Q: What are the starting sequences?

A: The target is a DUF3232 domain-containing protein from Gemmiger: MTNIEKIKQLAGAVDTDLQEEVESVIINAGKYVAAVTTMECAALNLQNRKGEDYRSEVSRTDTARSRVHNAFIDSVNFANKLADSFGTEKIYTGGPERRDYGDFAFAIVKEIYDNRQ

The binder is a nanobody: QVQLVESGGGSVQAGGSLRLSCAASGNTSKIYAMGWFRQGPGKEREGVASIILFISSAYYTDSVKGRFTISQDNAKNTIYLQMNSLKPEDTAMYFCAGKEFTPGNILSVSSYAYWGRGTQVTVSS

In silico complex, binder last:
Amino acid sequence: MTNIEKIKQLAGAVDTDLQEEVESVIINAGKYVAAVTTMECAALNLQNRKGEDYRSEVSRTDTARSRVHNAFIDSVNFANKLADSFGTEKIYTGGPERRDYGDFAFAIVKEIYDNRQ
Amino acid sequence: QVQLVESGGGSVQAGGSLRLSCAASGNTSKIYAMGWFRQGPGKEREGVASIILFISSAYYTDSVKGRFTISQDNAKNTIYLQMNSLKPEDTAMYFCAGKEFTPGNILSVSSYAYWGRGTQVTVSS
């Protein structure tokens, strides 16, 4: 099963009041990828000699990226606890580091585009 | 194959507005992002605005922020560029481009795989 299929299987298995929490993993993955892109665009502006204002923008967008990173990690860990409680396969069994979760977010987003019709 | 067709170019006076459209067709399911790029006389092609499809997150080069708006219509596989407060410096051939989920900055020419033929925008003083 793909990562999205595992998440949707879990969403179908939990109580209806928890379904949005489980599906938020996909939404938060998208938000994380967007936040990384925002920071990368800020960094590009700094390379184009925009000065101190762009260094502040890089810092601000990196902080925002980190907050979305935390929200994604939290949603994945909560979904895994629900998987244990509802007897489904865990949605994430990768490494424990923030970077490992970031790679997982990118994998989820890639699946969105690989599996579109 | 992916086909990208731009429309909406033309001539306007400084301070005017134009709206560009780009329709994508063919194997569009692999397109992660779409964007507008421009090439002025004697200049290199540069990023103007890009959007991540579905997520709808939009990105702009600094010289157009506050004046240009990129948007999408997912149902029609179409993106738009609303260009307001146009300046003579905006005169260029404008190209629509499509990017797969690959490394590279969303505003960088080199990260885009699919290209339209371009539409001319001319802004007179």

Q: Where do they meet?

A: On a largely helical target surface spanning Gly30 to Glu57 and Phe106 to Arg116. Numbering is sequential along each chain, with no antibody scheme. All structures and outcomes here are computed, so real binding may differ. Each mutant is compared with the baseline, the best design so far.

Q: Is the target bound less tightly after changing the binder's serine 108 to arginine, in CDR3?

A: No, about equally tightly in the prediction, so the baseline stays. Serine only grazes the target's Leu44, and arginine merely brushes Leu44 and Gln47.

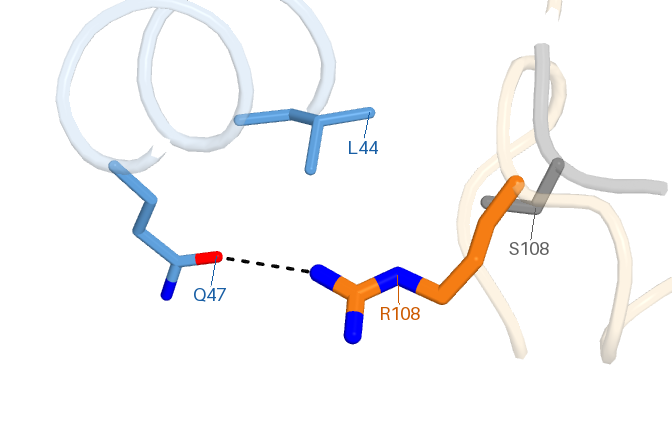
Serine 108 to arginine near Leu44 and Gln47, with the old side chain gray, the new one orange and target residues blue. In every panel, a dashed line is a polar contact in that particular model; the text counts only contacts that most of the models share.

Q: Does the binder attach better with phenylalanine 101 to asparagine, also in CDR3?

A: No, it is predicted to attach far less well. The ring lies against the target's Phe106, Val109 and Lys110, while the mutant has no reliable placement. A small polar amide probably cannot cover that greasy patch.

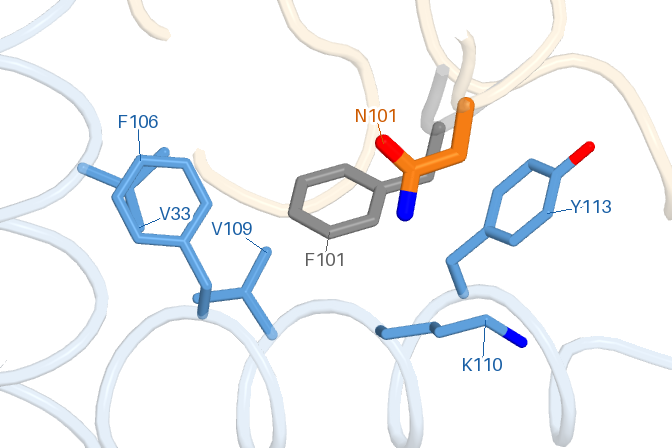
Phenylalanine 101 to asparagine, with the target's Phe106, Val109, Lys110 and Tyr113.

Q: Does tyrosine 59 to aspartate, in CDR2, impair binding?

A: Yes, predicted binding is severely impaired. Tyrosine hydrogen-bonds to the backbone of the target's Ala34 and rests on Thr37, Thr38 and Cys41. The mutant's position is uncertain, but short, charged aspartate seems unable to do either job.

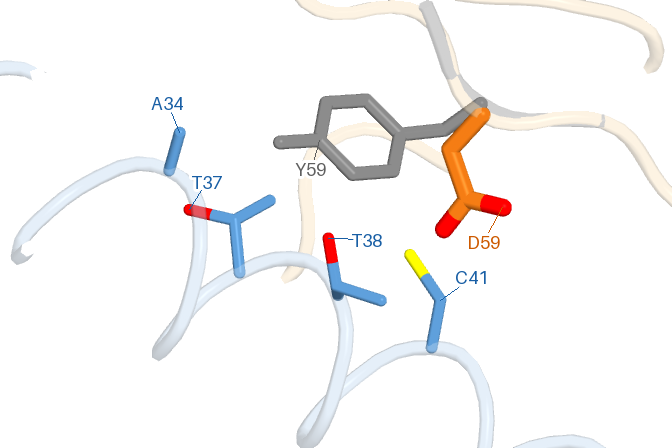
Tyrosine 59 to aspartate, laid onto the baseline's pose beside the target's Ala34, Thr37, Thr38 and Cys41.

Q: How does pairing phenylalanine 54 to valine, in CDR2, with asparagine 105 to histidine, in CDR3, compare with the baseline?

A: It probably underperforms. Valine keeps the ring's contacts with the target's Ile112 and Tyr113 and adds Arg116. Histidine keeps asparagine's Leu44 contact and hydrogen bond to the Glu40 backbone, and adds one to the Cys41 backbone. The binder's Phe101 trades Phe106 for Tyr113. These contacts don't explain the decline, and neither edit can be singled out.

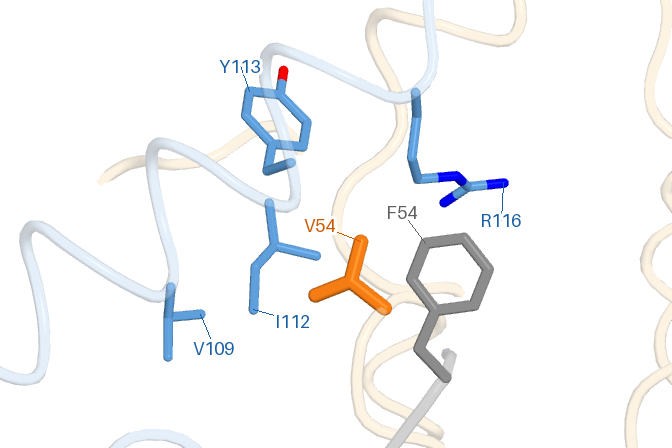
Phenylalanine 54 to valine, with the target's Val109, Ile112, Tyr113 and Arg116.

Q: What is the impact of serine 108 to methionine on binding strength?

A: Predicted strength is about the same, and the edit is not kept. Methionine settles against the target's Leu44, which serine only skims, but nonpolar contact here apparently adds little.

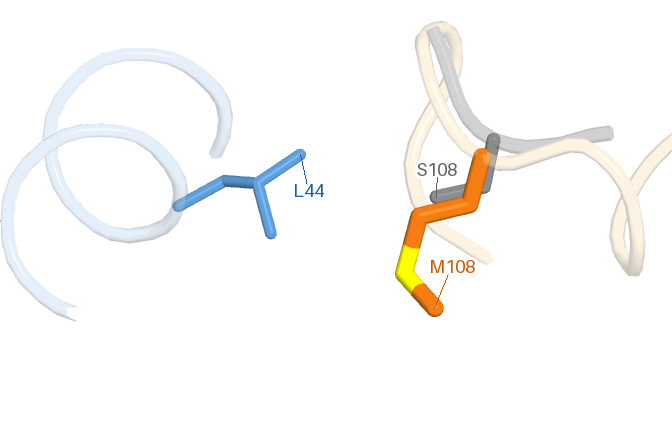
Serine 108 to methionine beside the target's Leu44.

Q: Is the target bound less tightly after isoleucine 31 to tyrosine, in CDR1?

A: Yes, far less tightly in the prediction, with no dependable arrangement of the complex. Ile31 forms a backbone hydrogen bond with the target's Arg116, which says little about why tyrosine fares so poorly.

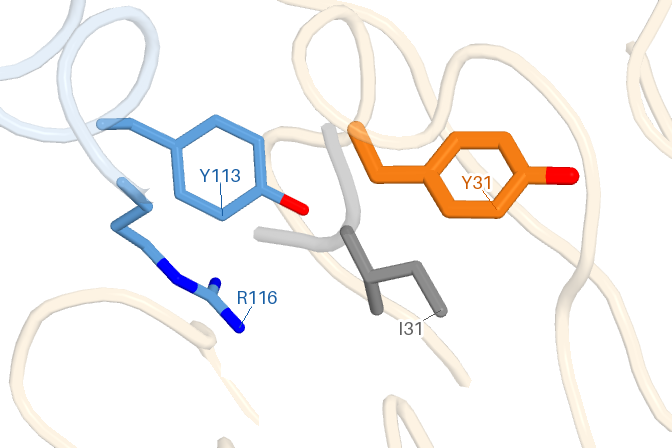
Isoleucine 31 to tyrosine, with the target's Tyr113 and Arg116.

Q: Does the binder attach better with isoleucine 55 to leucine, in CDR2?

A: Yes, it is predicted to attach better, and this becomes the baseline. Isoleucine touches the target's Gly30 and Ala34, whereas leucine touches Gly30 and Val33. Branching farther from the backbone may suit this shallow, nonpolar stretch of helix. The binder's Lys30 also gains a backbone hydrogen bond with the target's Tyr113, and Phe101 exchanges Phe106 for Tyr113.

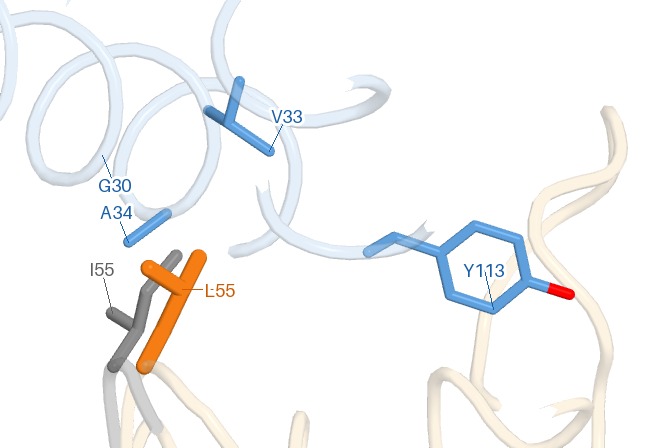
Isoleucine 55 to leucine, with the target's Gly30, Val33, Ala34 and Tyr113.

Q: Does leucine 55 to valine impair binding?

A: Yes, predicted binding suffers greatly. Valine keeps the target's Gly30 but loses Val33, probably for lack of reach. Despite some new contacts nearby, the binder's Lys30 and Phe54 let go of the target's Tyr113, and Ile31 loses its bond to Arg116.

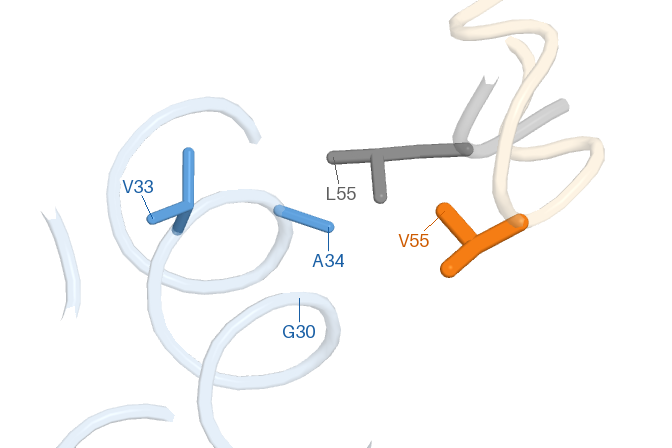
Leucine 55 to valine, with the target's Gly30, Val33 and Ala34.

Q: How does tyrosine 32 to threonine, in CDR1, compare with the baseline?

A: It probably underperforms by a wide margin. Tyr32 leans on the target's Tyr113, and with threonine the binder cannot be placed with confidence. The small side chain likely cannot replace a contact between aromatic residues.

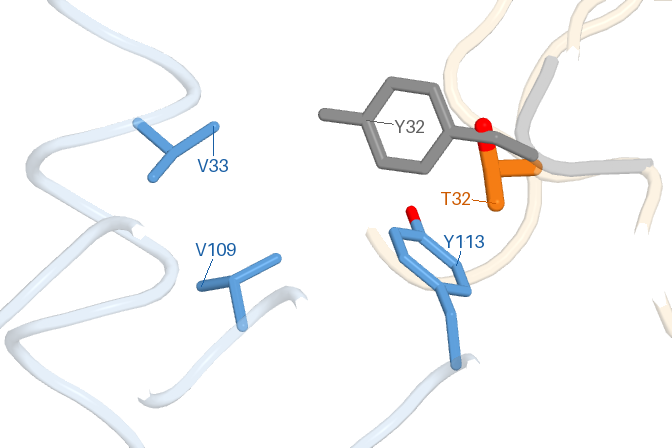
Tyrosine 32 to threonine, with the target's Val33, Val109 and Tyr113.

Q: What is the impact of isoleucine 31 to phenylalanine together with serine 108 to arginine?

A: Predicted binding strength increases, and both edits enter the baseline. Phe31 gives up the backbone bond to the target's Arg116 and only grazes Tyr113, Arg108 again brushes Leu44 and Gln47, and the binder's Leu55 loses Val33. The contacts explain neither the gain nor the contrast with tyrosine at 31. Arginine alone changes little in the starting design, which hints at phenylalanine, but that edit is never tested alone.

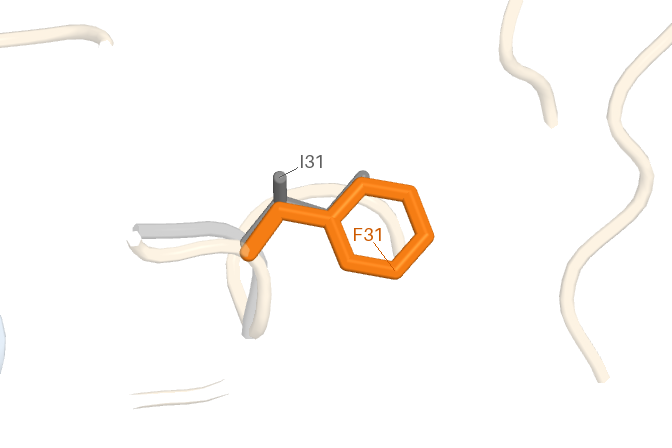
Isoleucine 31 to phenylalanine, with no target residue close enough to be drawn.

Q: Is the target bound less tightly after phenylalanine 54 to valine alone?

A: No, more tightly in the prediction, making this the baseline. In the preceding design, the ring touches the target's Val109, Ile112, Tyr113 and Arg116. Valine keeps all but Val109, and the binder's Leu55 regains Val33, perhaps because a smaller neighbor lets it settle. The earlier paired mutant's decline may therefore reflect His105 or the different surrounding sequence.

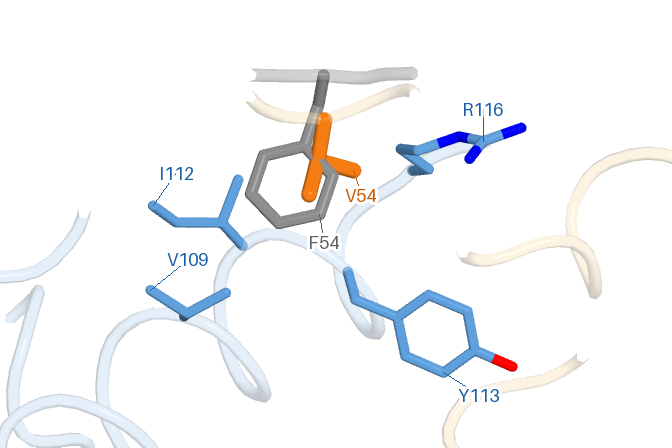
Phenylalanine 54 to valine, with the target's Val109, Ile112, Tyr113 and Arg116.

Q: Does the binder attach better with tyrosine 32 to valine?

A: No, it is predicted to attach far less well, and no trustworthy complex emerges. Nonpolar valine fares poorly just as threonine does, suggesting that contact with the target's Tyr113 takes a large, perhaps aromatic, side chain.

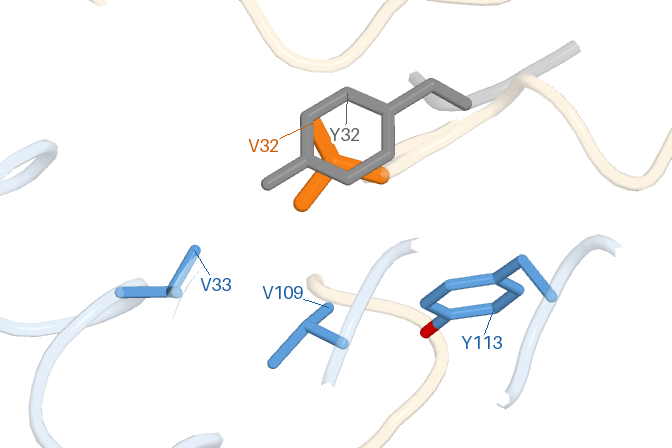
Tyrosine 32 to valine, with the target's Val33, Val109 and Tyr113.

Q: Does tyrosine 59 to leucine impair binding?

A: Yes, severely in the prediction, leaving the binder's position unresolved. Leucine is hydrophobic but, like aspartate, lacks the ring and hydroxyl. Both features may matter for covering the target's Thr37, Thr38 and Cys41 while bonding to Ala34.

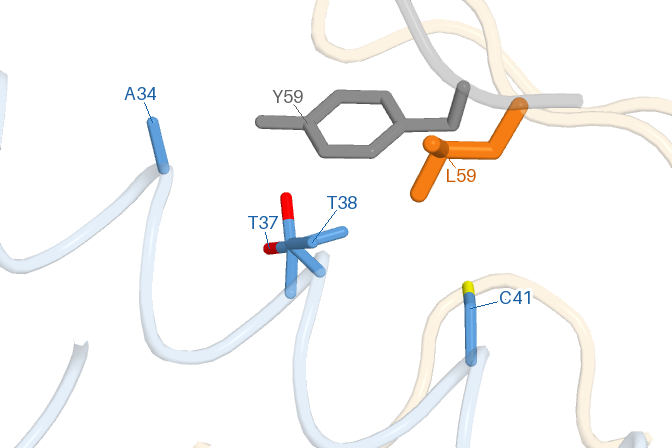
Tyrosine 59 to leucine, with the target's Ala34, Thr37, Thr38 and Cys41.

Q: How does phenylalanine 101 to tyrosine compare with the baseline?

A: It probably matches it, so phenylalanine stays. Both rings rest on the target's Lys110 and Tyr113, and tyrosine's added backbone hydrogen bond with Tyr113 brings no clear gain. The shared ring seems to be what matters.

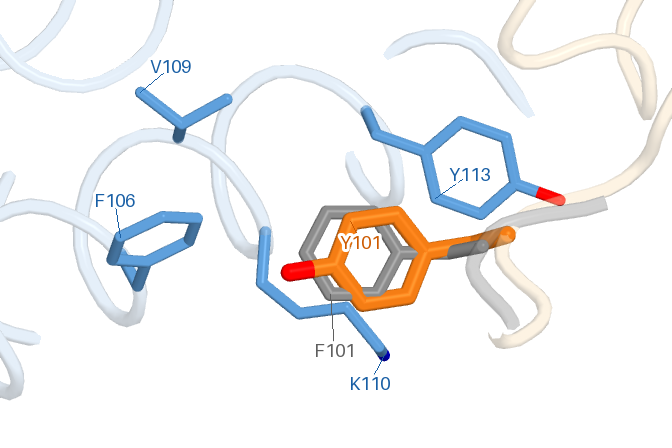
Phenylalanine 101 to tyrosine, with the target's Phe106, Val109, Lys110 and Tyr113.

Q: What is the impact of leucine 55 to valine together with phenylalanine 101 to leucine?

A: Predicted binding strength falls sharply, with no credible placement. In the baseline, Leu55 touches the target's Gly30, Val33 and Val109, and Phe101 touches Lys110 and Tyr113. Valine at 55 is already costly by itself, so the effect of leucine at 101 remains unknown.

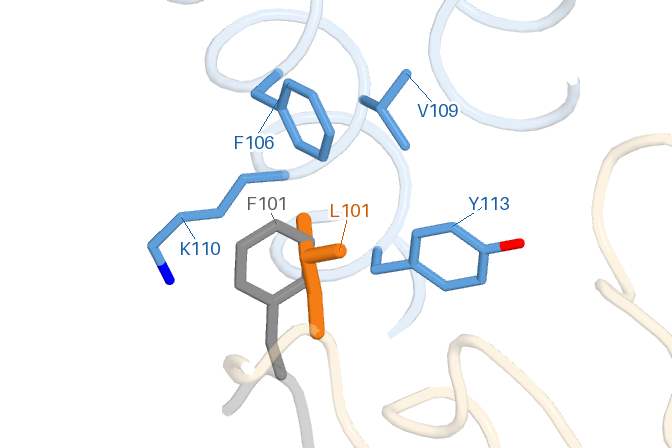
Phenylalanine 101 to leucine, with the target's Phe106, Val109, Lys110 and Tyr113.

Q: Which design is best overall?

A: The one carrying isoleucine 31 to phenylalanine, phenylalanine 54 to valine, isoleucine 55 to leucine and serine 108 to arginine. It is predicted to bind far better than the start, with a confidently modelled interface.

Its sequence is: QVQLVESGGGSVQAGGSLRLSCAASGNTSKFYAMGWFRQGPGKEREGVASIILVLSSAYYTDSVKGRFTISQDNAKNTIYLQMNSLKPEDTAMYFCAGKEFTPGNILRVSSYAYWGRGTQVTVSS

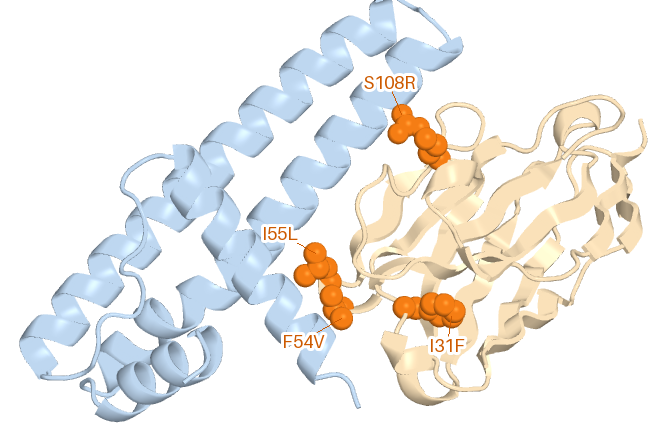
The whole final complex, with the target pale blue, the binder pale orange and side chains that differ from the start as orange spheres.

Q: What does this target want from a binder?

A: The predictions favor aromatic residues around the target's Tyr113: tyrosine at binder position 32, and phenylalanine or tyrosine at 101. On the target helix bearing Gly30 to Cys41, they favor tyrosine at 59 for its ring and hydrogen bond, and leucine at 55 for its reach to Val33. With that leucine and Phe31 present, compact valine suits 54. Position 108 tolerates varied side chains.

The binder's Ile52, Ile106 and Leu107 supply nonpolar contacts with the target's Thr37 and Cys41, and Asn105 bonds to the Glu40 backbone, though none is tested alone. The predictions argue against smaller, nonaromatic replacements at 32 and 59, asparagine at 101, valine at 55 and, at least in the starting design, tyrosine at 31.